Side-chain replacements in a minibinder for an acyl carrier protein

The starting design is an 86-residue minibinder that lays its first and third helices against an acyl carrier protein from Streptomyces.

Target sequence: MTSSAAPLTTTEGIQTWLRARVSHYVNIPVEQIRIDVRLTDYGMDSLAALTFSGEIEDEYGIEVPATMAWDHPTIVAISVLLRRRIDDAATAS

Starting design: MSADEKLIAFMEAVLDDIAENVERLGLDPEARREVEQKLDELREVERKMVDAVDNGEENPETTREFKREVIRAARRIYDIFSRYRR

Folding the sequences together gives this model.
């Protein structure tokens, strides 16, 4: 049985979760977090970005690069990466 | 640039951010010691990564292992800092 407690892996579900976590790391209300703005423009520093990568791996059970925020600097870009990694994991199993 | 070279460059930015925050946050002596211990761990991982790149010994499994160590130490430091920033 796949668990109903697993995170939503639709694009919308991923972007909603990412917005909430970015809001936490940069201390900006989630309503002001846009998916097409660079995380560094919200003031996310490199330590927070690295921590965020680890949290993503835990939440979705996938691997992402530690440098994810450099290569994929917006929530939309990260969501594309996560969708791919989730799809690749599903295909491999 | 290789995945290890990217991680090394990124780690240097992280180490700079950590050092700056240690100077600014007024950590108590216990918290400072723990952060400095984690910094030493991060510097050791960086040395291993640089050695692997220089010797042509990069591979996905050791890169993954380095990543786990780096993230673990960084998350602990972030947690310590968050007690002084928030």
């Amino acid at each position: 049985m796949t668990s109903s407690a697993a995170p939503l892996t639709t694009t919308e579900g991923i972007q909603t979760w990412l917005r909430a976590r970015v809001s936490h790391y940069v201390n900006i209300p989630v309503e002001q977090i846009r998916i097409d703005v660079r995380l560094t423009d919200y003031g996310m520093d490199s330590l927070a970005a690295l921590t965020f990568s680890g949290e993503i791996e835990d939440e979705y059970g996938i691997e992402v690069p530690a440098t994810m925020a450099w290569d994929h600097p917006t929530i939309v870009a990260i969501s594309v990466l996560l969708r791919r990694r989730i799809d690749d994991a599903a295909t491999a199993s | 640039m290789s995945a290890d070279e990217k991680l090394i460059a990124f780690m240097e930015a992280v180490l700079d951010d950590i050092a700056e925050n240690v100077e600014r946050l007024g950590l108590d002596p216990e918290a400072r010691r723990e952060v400095e211990q984690k910094l030493d761990e991060l510097r050791e991982v960086e040395r291993k990564m640089v050695d692997a790149v220089d010797n042509g010994e990069e591979n996905p499994e050791t890169t993954r292992e380095f990543k786990r160590e780096v993230i673990r130490a960084a998350r602990r430091i972030y947690d310590i800092f968050s007690r002084y920033r928030r």

Binder Phe10, Val14, Ile18, Val70, Ile71, Ala74, Tyr78 and Phe81 form a largely nonpolar face over target Leu47, Leu50 and their neighbors. Around it, binder Lys6, Arg64, Lys67 and Arg75 make salt bridges with target Asp71, Glu63, Glu57 and Asp58, respectively.

All structures and changes in binding described here are computed, and none has been checked by experiment. Each mutant is made from, and compared with, the incumbent, the best design up to that point.

The mutant F10W+I71V is expected to be a weaker binder. In helix 1, tryptophan keeps much of the phenylalanine's footprint but trades target Ala66 for Ala49. In helix 3, the shorter valine still meets target Leu50 but no longer reaches Gly54. Either a poorly fitting ring or the lost reach could be responsible, and the starting design is retained.

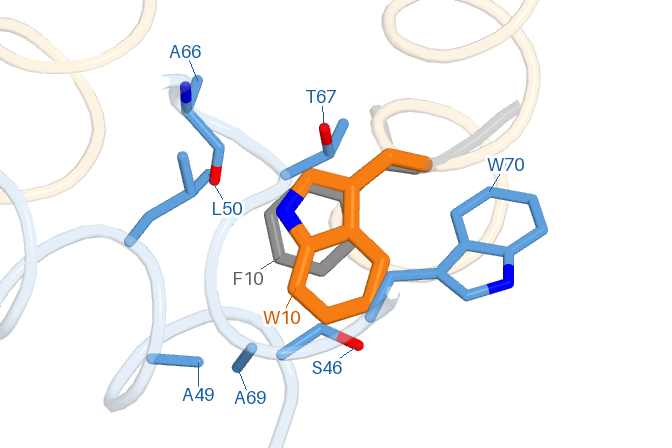
F10W near target Ser46, Leu50, Thr67 and Trp70, with the old side chain gray, the new one orange and target residues blue. Each close-up shows one of several predicted models, with close polar atoms joined by dashes; the description keeps to bonds found in a majority of the models.

With R64K+I71A, the modelled interaction gets weaker. Lysine preserves the salt bridge to target Glu63 but lacks the arginine's additional packing there, while alanine at binder position 71 gives up both Leu50 and Gly54 of the target. Shortening this side chain plausibly leaves a gap, although the lysine may share the blame. Neither replacement is kept.

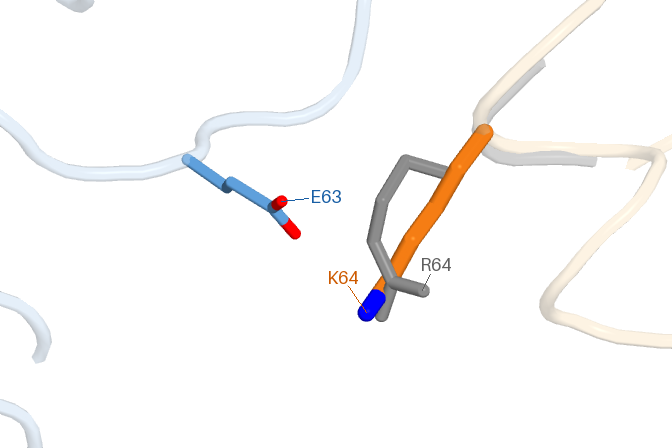
R64K beside target Glu63.

F10H+N21R is predicted to be advantageous. The smaller, more polar histidine stays against target Thr67 and Trp70 but withdraws from Ser46, Leu50 and Ala66. Further along helix 1, Asn21 only grazed target Asp45, whereas arginine forms a salt bridge with it, which may offset the repulsion between that carboxylate and binder Asp17.

The surroundings adjust too. Binder Leu7 gains target Ala66 and binder Ile77 gains Leu47, while binder Ala9 leaves Trp70 and binder Val14 leaves Ser46 and Leu47. This comparison cannot divide the credit between the replacements, and both pass into the new incumbent.

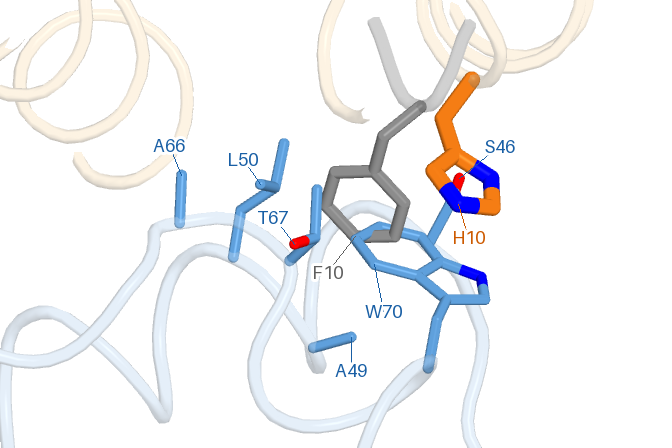
F10H among target Ser46, Leu50, Ala66, Thr67 and Trp70.

I71Q is predicted to be tolerated, with no clear gain. Binder Ile71 now lies against target Gly54 and Ala66. Glutamine keeps the first, loses the second and adds a hydrogen bond to target Ser53. The polar contact seems roughly to repay the lost packing, and isoleucine stays.

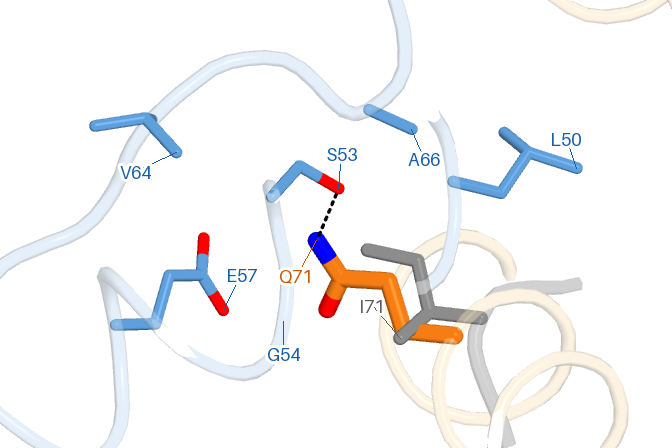
I71Q with target Ser53, Gly54 and Ala66.

A13M leaves the modelled interaction essentially unchanged. Alanine at this helix 1 position has no consistent partner, and the longer methionine reaches target Trp70. Methionine often sits well on an aromatic ring, but fixing a flexible chain has a cost that may cancel the benefit. It is not adopted.

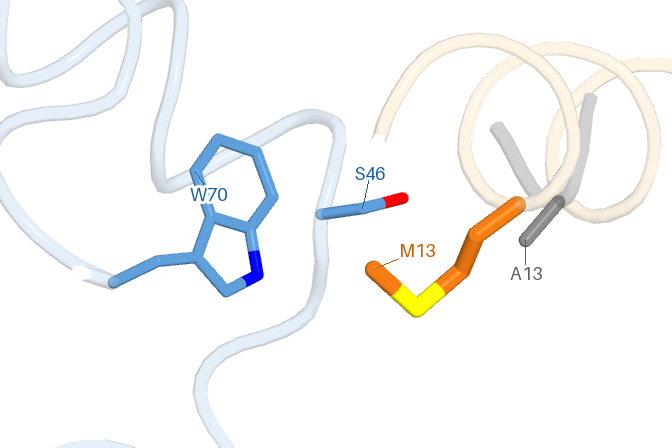
A13M near target Ser46 and Trp70.

For K6R, the prediction is neutral. Lysine and arginine both form a salt bridge from the start of helix 1 to target Asp71, so either positive group appears to serve. The incumbent keeps its lysine.

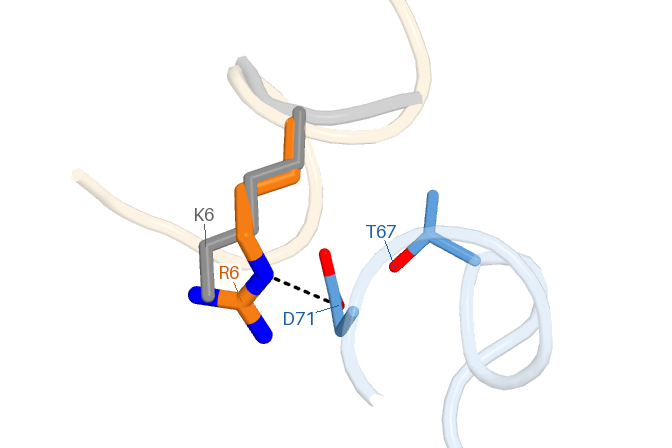
K6R beside target Thr67 and Asp71.

The mutant F81H is expected to bind about as well as the incumbent. Near the end of helix 3, phenylalanine rests on target Leu47, which histidine only brushes. Meanwhile binder Val14 and Asp17 pick up contacts around target Asp45 and Ser46, perhaps in compensation. Phe81 remains, though it seems not to be essential.

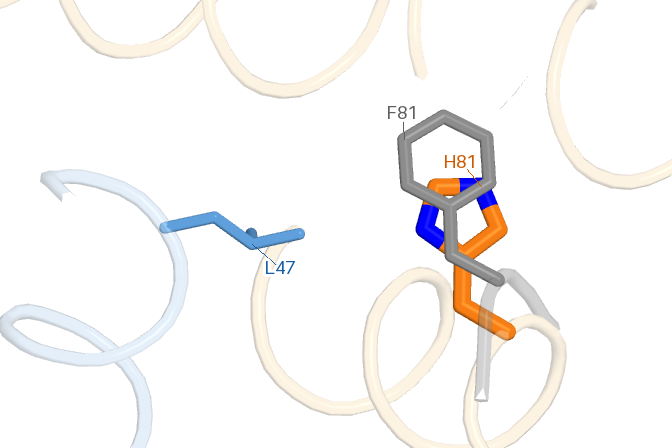
F81H next to target Leu47.

L7A is predicted to be damaging. Binder Leu7 covers Ala66 and Thr67 in a target loop, while alanine manages only a faint contact with Thr67. Binder Val14 regains target Ser46, evidently without making up the difference. The loop appears to need a nonpolar side chain long enough to reach it, and leucine is retained.

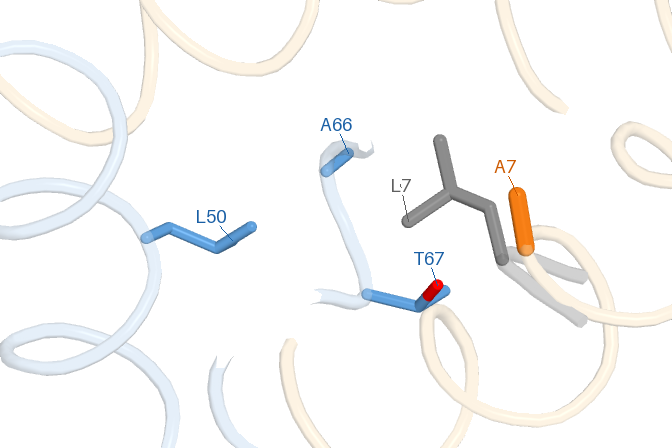
L7A facing target Leu50, Ala66 and Thr67.

With I77S, the modelled interaction gets stronger. Isoleucine in helix 3 leans on target Leu47, whereas serine makes no lasting contact with the target, so the local change does not explain the gain. Elsewhere, binder Val14 meets target Ser46, and binder Asp17 settles against Asp45 and hydrogen-bonds to the Ser46 backbone. Binder Arg64 and Val70 lose packing with target Glu63 and Leu50, respectively.

Removing bulk may let the helices seat better, but F81H produced the same new contacts without an advantage, so they cannot be the whole explanation. Ser77 joins the incumbent.

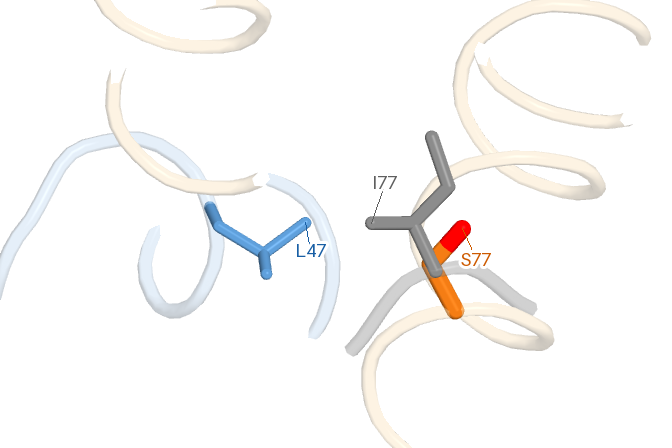
I77S near target Leu47.

E41Q makes no appreciable difference to predicted binding. The position lies in binder helix 2, and neither side chain engages the target. Removing a negative charge might seem useful against an acidic surface, but this one is probably too remote to matter. Glutamate stays.

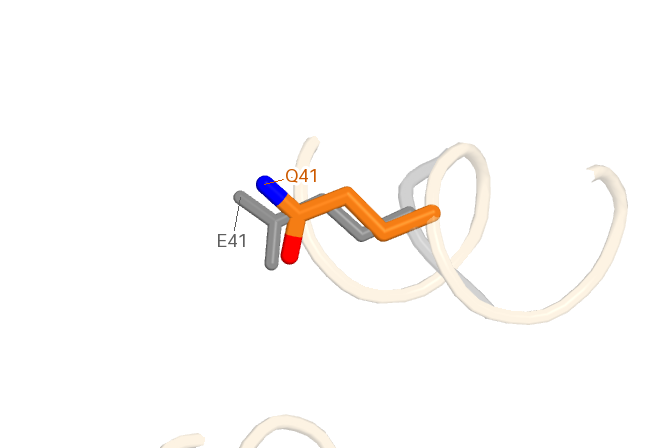
E41Q, with no target residue close enough to be drawn.

H10F is expected to give a much weaker binder. The restored phenylalanine adds target Ser46, Leu50 and Ala66 to the histidine's partners, Thr67 and Trp70, and binder Lys6, Val14 and Ile71 also gain contacts. However, binder Leu7 loses its hold on target Ala66 and Thr67, and binder Ile71 shifts from Ala66 to Leu50.

The larger ring seems to displace its neighbors from the target loop, an inference consistent with the cost of L7A. This single replacement shows that histidine is favored in the present background, even though phenylalanine touches more of the target. His10 is kept.

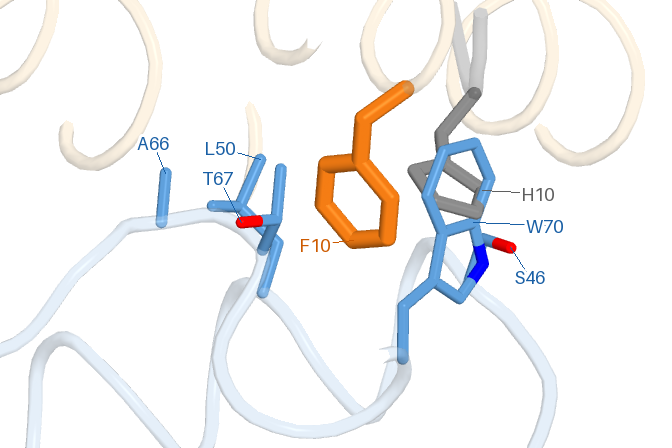
H10F amid target Ser46, Leu50, Ala66, Thr67 and Trp70.

R68H is predicted to be tolerated. Arginine at this helix 3 position has no regular partner, and histidine merely skims target Glu57 and Glu63. Binder Arg64 gains packing with Glu63 and binder Lys67 a salt bridge to it, yet no net benefit follows, perhaps because exposed charge pairs compete with water. The incumbent stands.

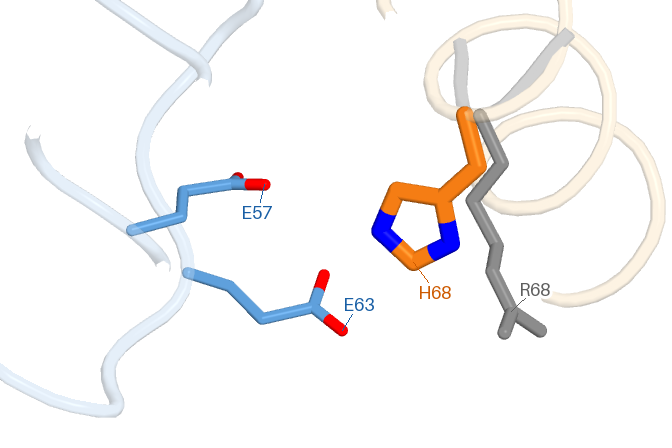
R68H near target Glu57 and Glu63.

The pair A13M+V70L is predicted to be severely damaging. Old and new side chains alike make only marginal contact, binder position 13 with target Ser46 and binder position 70 with target Leu50. Binder Ile71 again moves from target Ala66 to Leu50, while binder Arg64 regains packing with Glu63.

These contacts hardly explain so large a loss. Since A13M was neutral earlier, suspicion falls on the leucine, which might disturb the binder's own packing, but it is not tested alone and the background has changed. Both replacements are dropped.

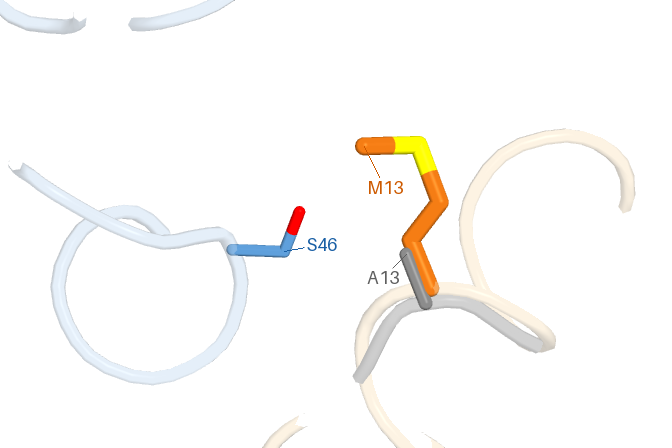
A13M beside target Ser46.

R75N+Y78W weakens the modelled interaction. Binder Arg75 lies along target Thr51 and Gly54, hydrogen-bonds to the Gly54 backbone and forms a salt bridge with Asp58. The short, neutral asparagine retains just a light touch on Thr51. One turn along helix 3, tryptophan meets the same target residues as tyrosine: Tyr25, Leu47, Ala48 and Thr51. Binder Ile71 also loses target Ala66. Losing the arginine is the likelier cause, though the larger ring may contribute, and the mutant is set aside.

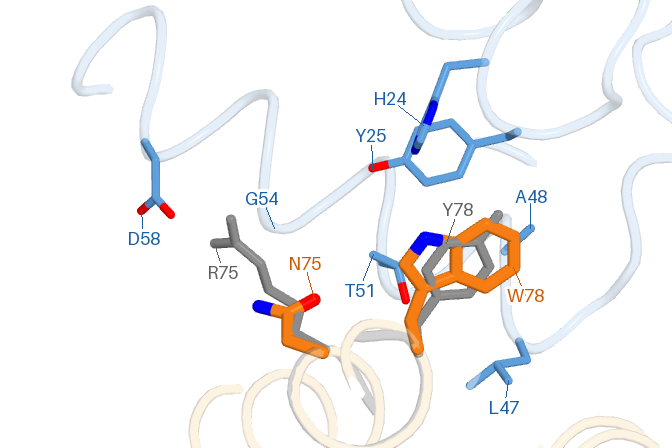
R75N+Y78W with target Tyr25, Leu47, Thr51, Gly54 and Asp58.

Made in the current incumbent, K6R is again predicted to be neutral. Binder Lys6 now only approaches target Thr67 and Asp71, and arginine restores the salt bridge to Asp71. A charge pair at this edge of the interface apparently adds little, so lysine remains.

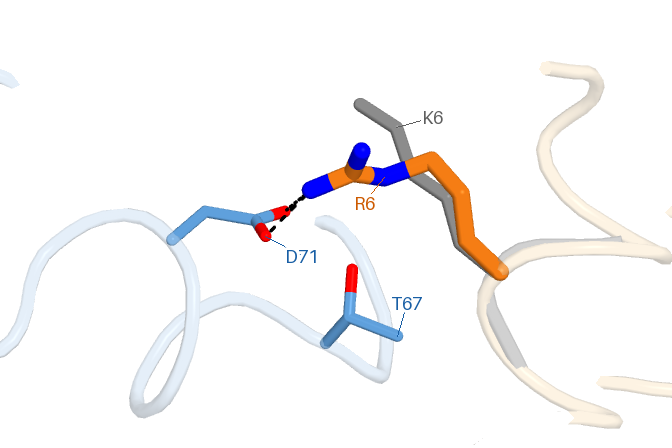
K6R near target Thr67 and Asp71.

The mutant I71Q+Y78F is expected to be a weaker binder. Glutamine once more exchanges target Ala66 for a hydrogen bond to Ser53, and phenylalanine keeps all the tyrosine's packing partners. Binder Val70 gains target Leu50 and the backbone of binder Ala74 hydrogen-bonds to Thr51, but binder Arg75 loses its packing against Gly54. The earlier tolerance of I71Q hints that the tyrosine hydroxyl matters, although no hydrogen bond from it is evident and the combination could be at fault. Neither is carried forward.

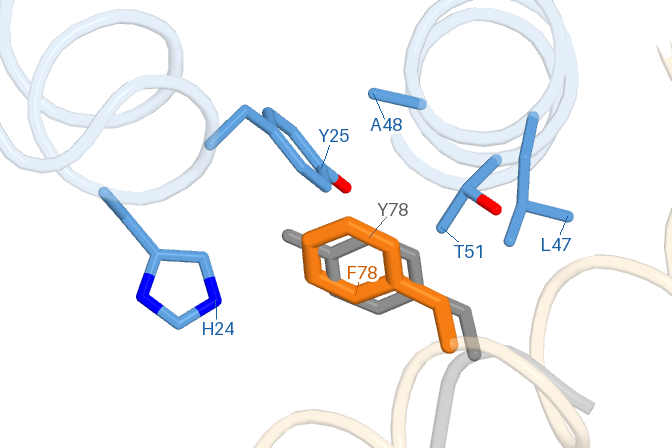
Y78F among target His24, Tyr25, Leu47, Ala48 and Thr51.

With H10F+E46R, the modelled interaction gets weaker. Phenylalanine spreads onto target Ser46 and Leu50, and as before, binder Leu7 and Ile71 let go of the target's Ala66–Thr67 loop. Binder position 46, in helix 2, stays clear of the target as either glutamate or arginine. The loss is smaller than with H10F alone, a difference the contacts do not explain. The incumbent is unchanged.

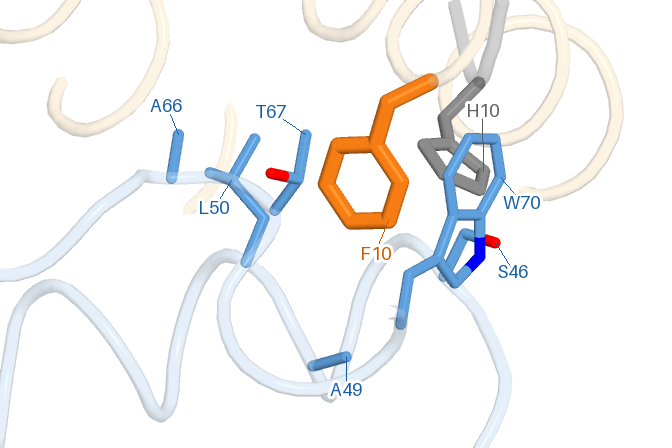
H10F with target Ser46, Leu50, Thr67 and Trp70.

The best design overall carries F10H+N21R+I77S. It is predicted to be a much stronger binder than the starting design, and its interface is modelled with confidence.

Final design: MSADEKLIAHMEAVLDDIAERVERLGLDPEARREVEQKLDELREVERKMVDAVDNGEENPETTREFKREVIRAARRSYDIFSRYRR

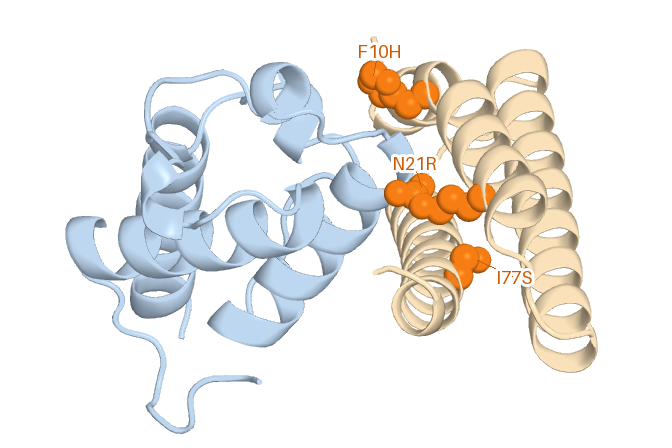
The whole final complex, with the target pale blue, the binder pale orange and the side chains that differ from the start as orange spheres.

For this target, the predictions favor a nonpolar center with positive charges around it. Binder Val14, Ile18, Ala74, Tyr78 and Phe81 cover target Leu47 and Leu50. Tyrosine is the best-supported ring at position 78, whereas position 81 also accepts histidine. At the target's Ala66–Thr67 loop, the preferred arrangement is leucine at binder position 7, histidine at 10 and a side chain with some reach at 71, such as isoleucine. Position 77 does better with a small serine than with isoleucine.

The favored charge pairs join binder Arg21 to target Asp45, Arg75 to Asp58, Lys67 to Glu57 and Arg64 to Glu63, though none is tested in isolation. Extra salt bridges from binder position 6 or 67 bring no predicted gain. The clearest things to avoid are phenylalanine in place of His10 and alanine in place of Leu7. Paired replacements also caution against tryptophan at 10, enlarging Val70, shortening Ile71 or Arg75, and changing Tyr78. In these models, added bulk is a poor bargain when it draws neighboring side chains away from the target loop.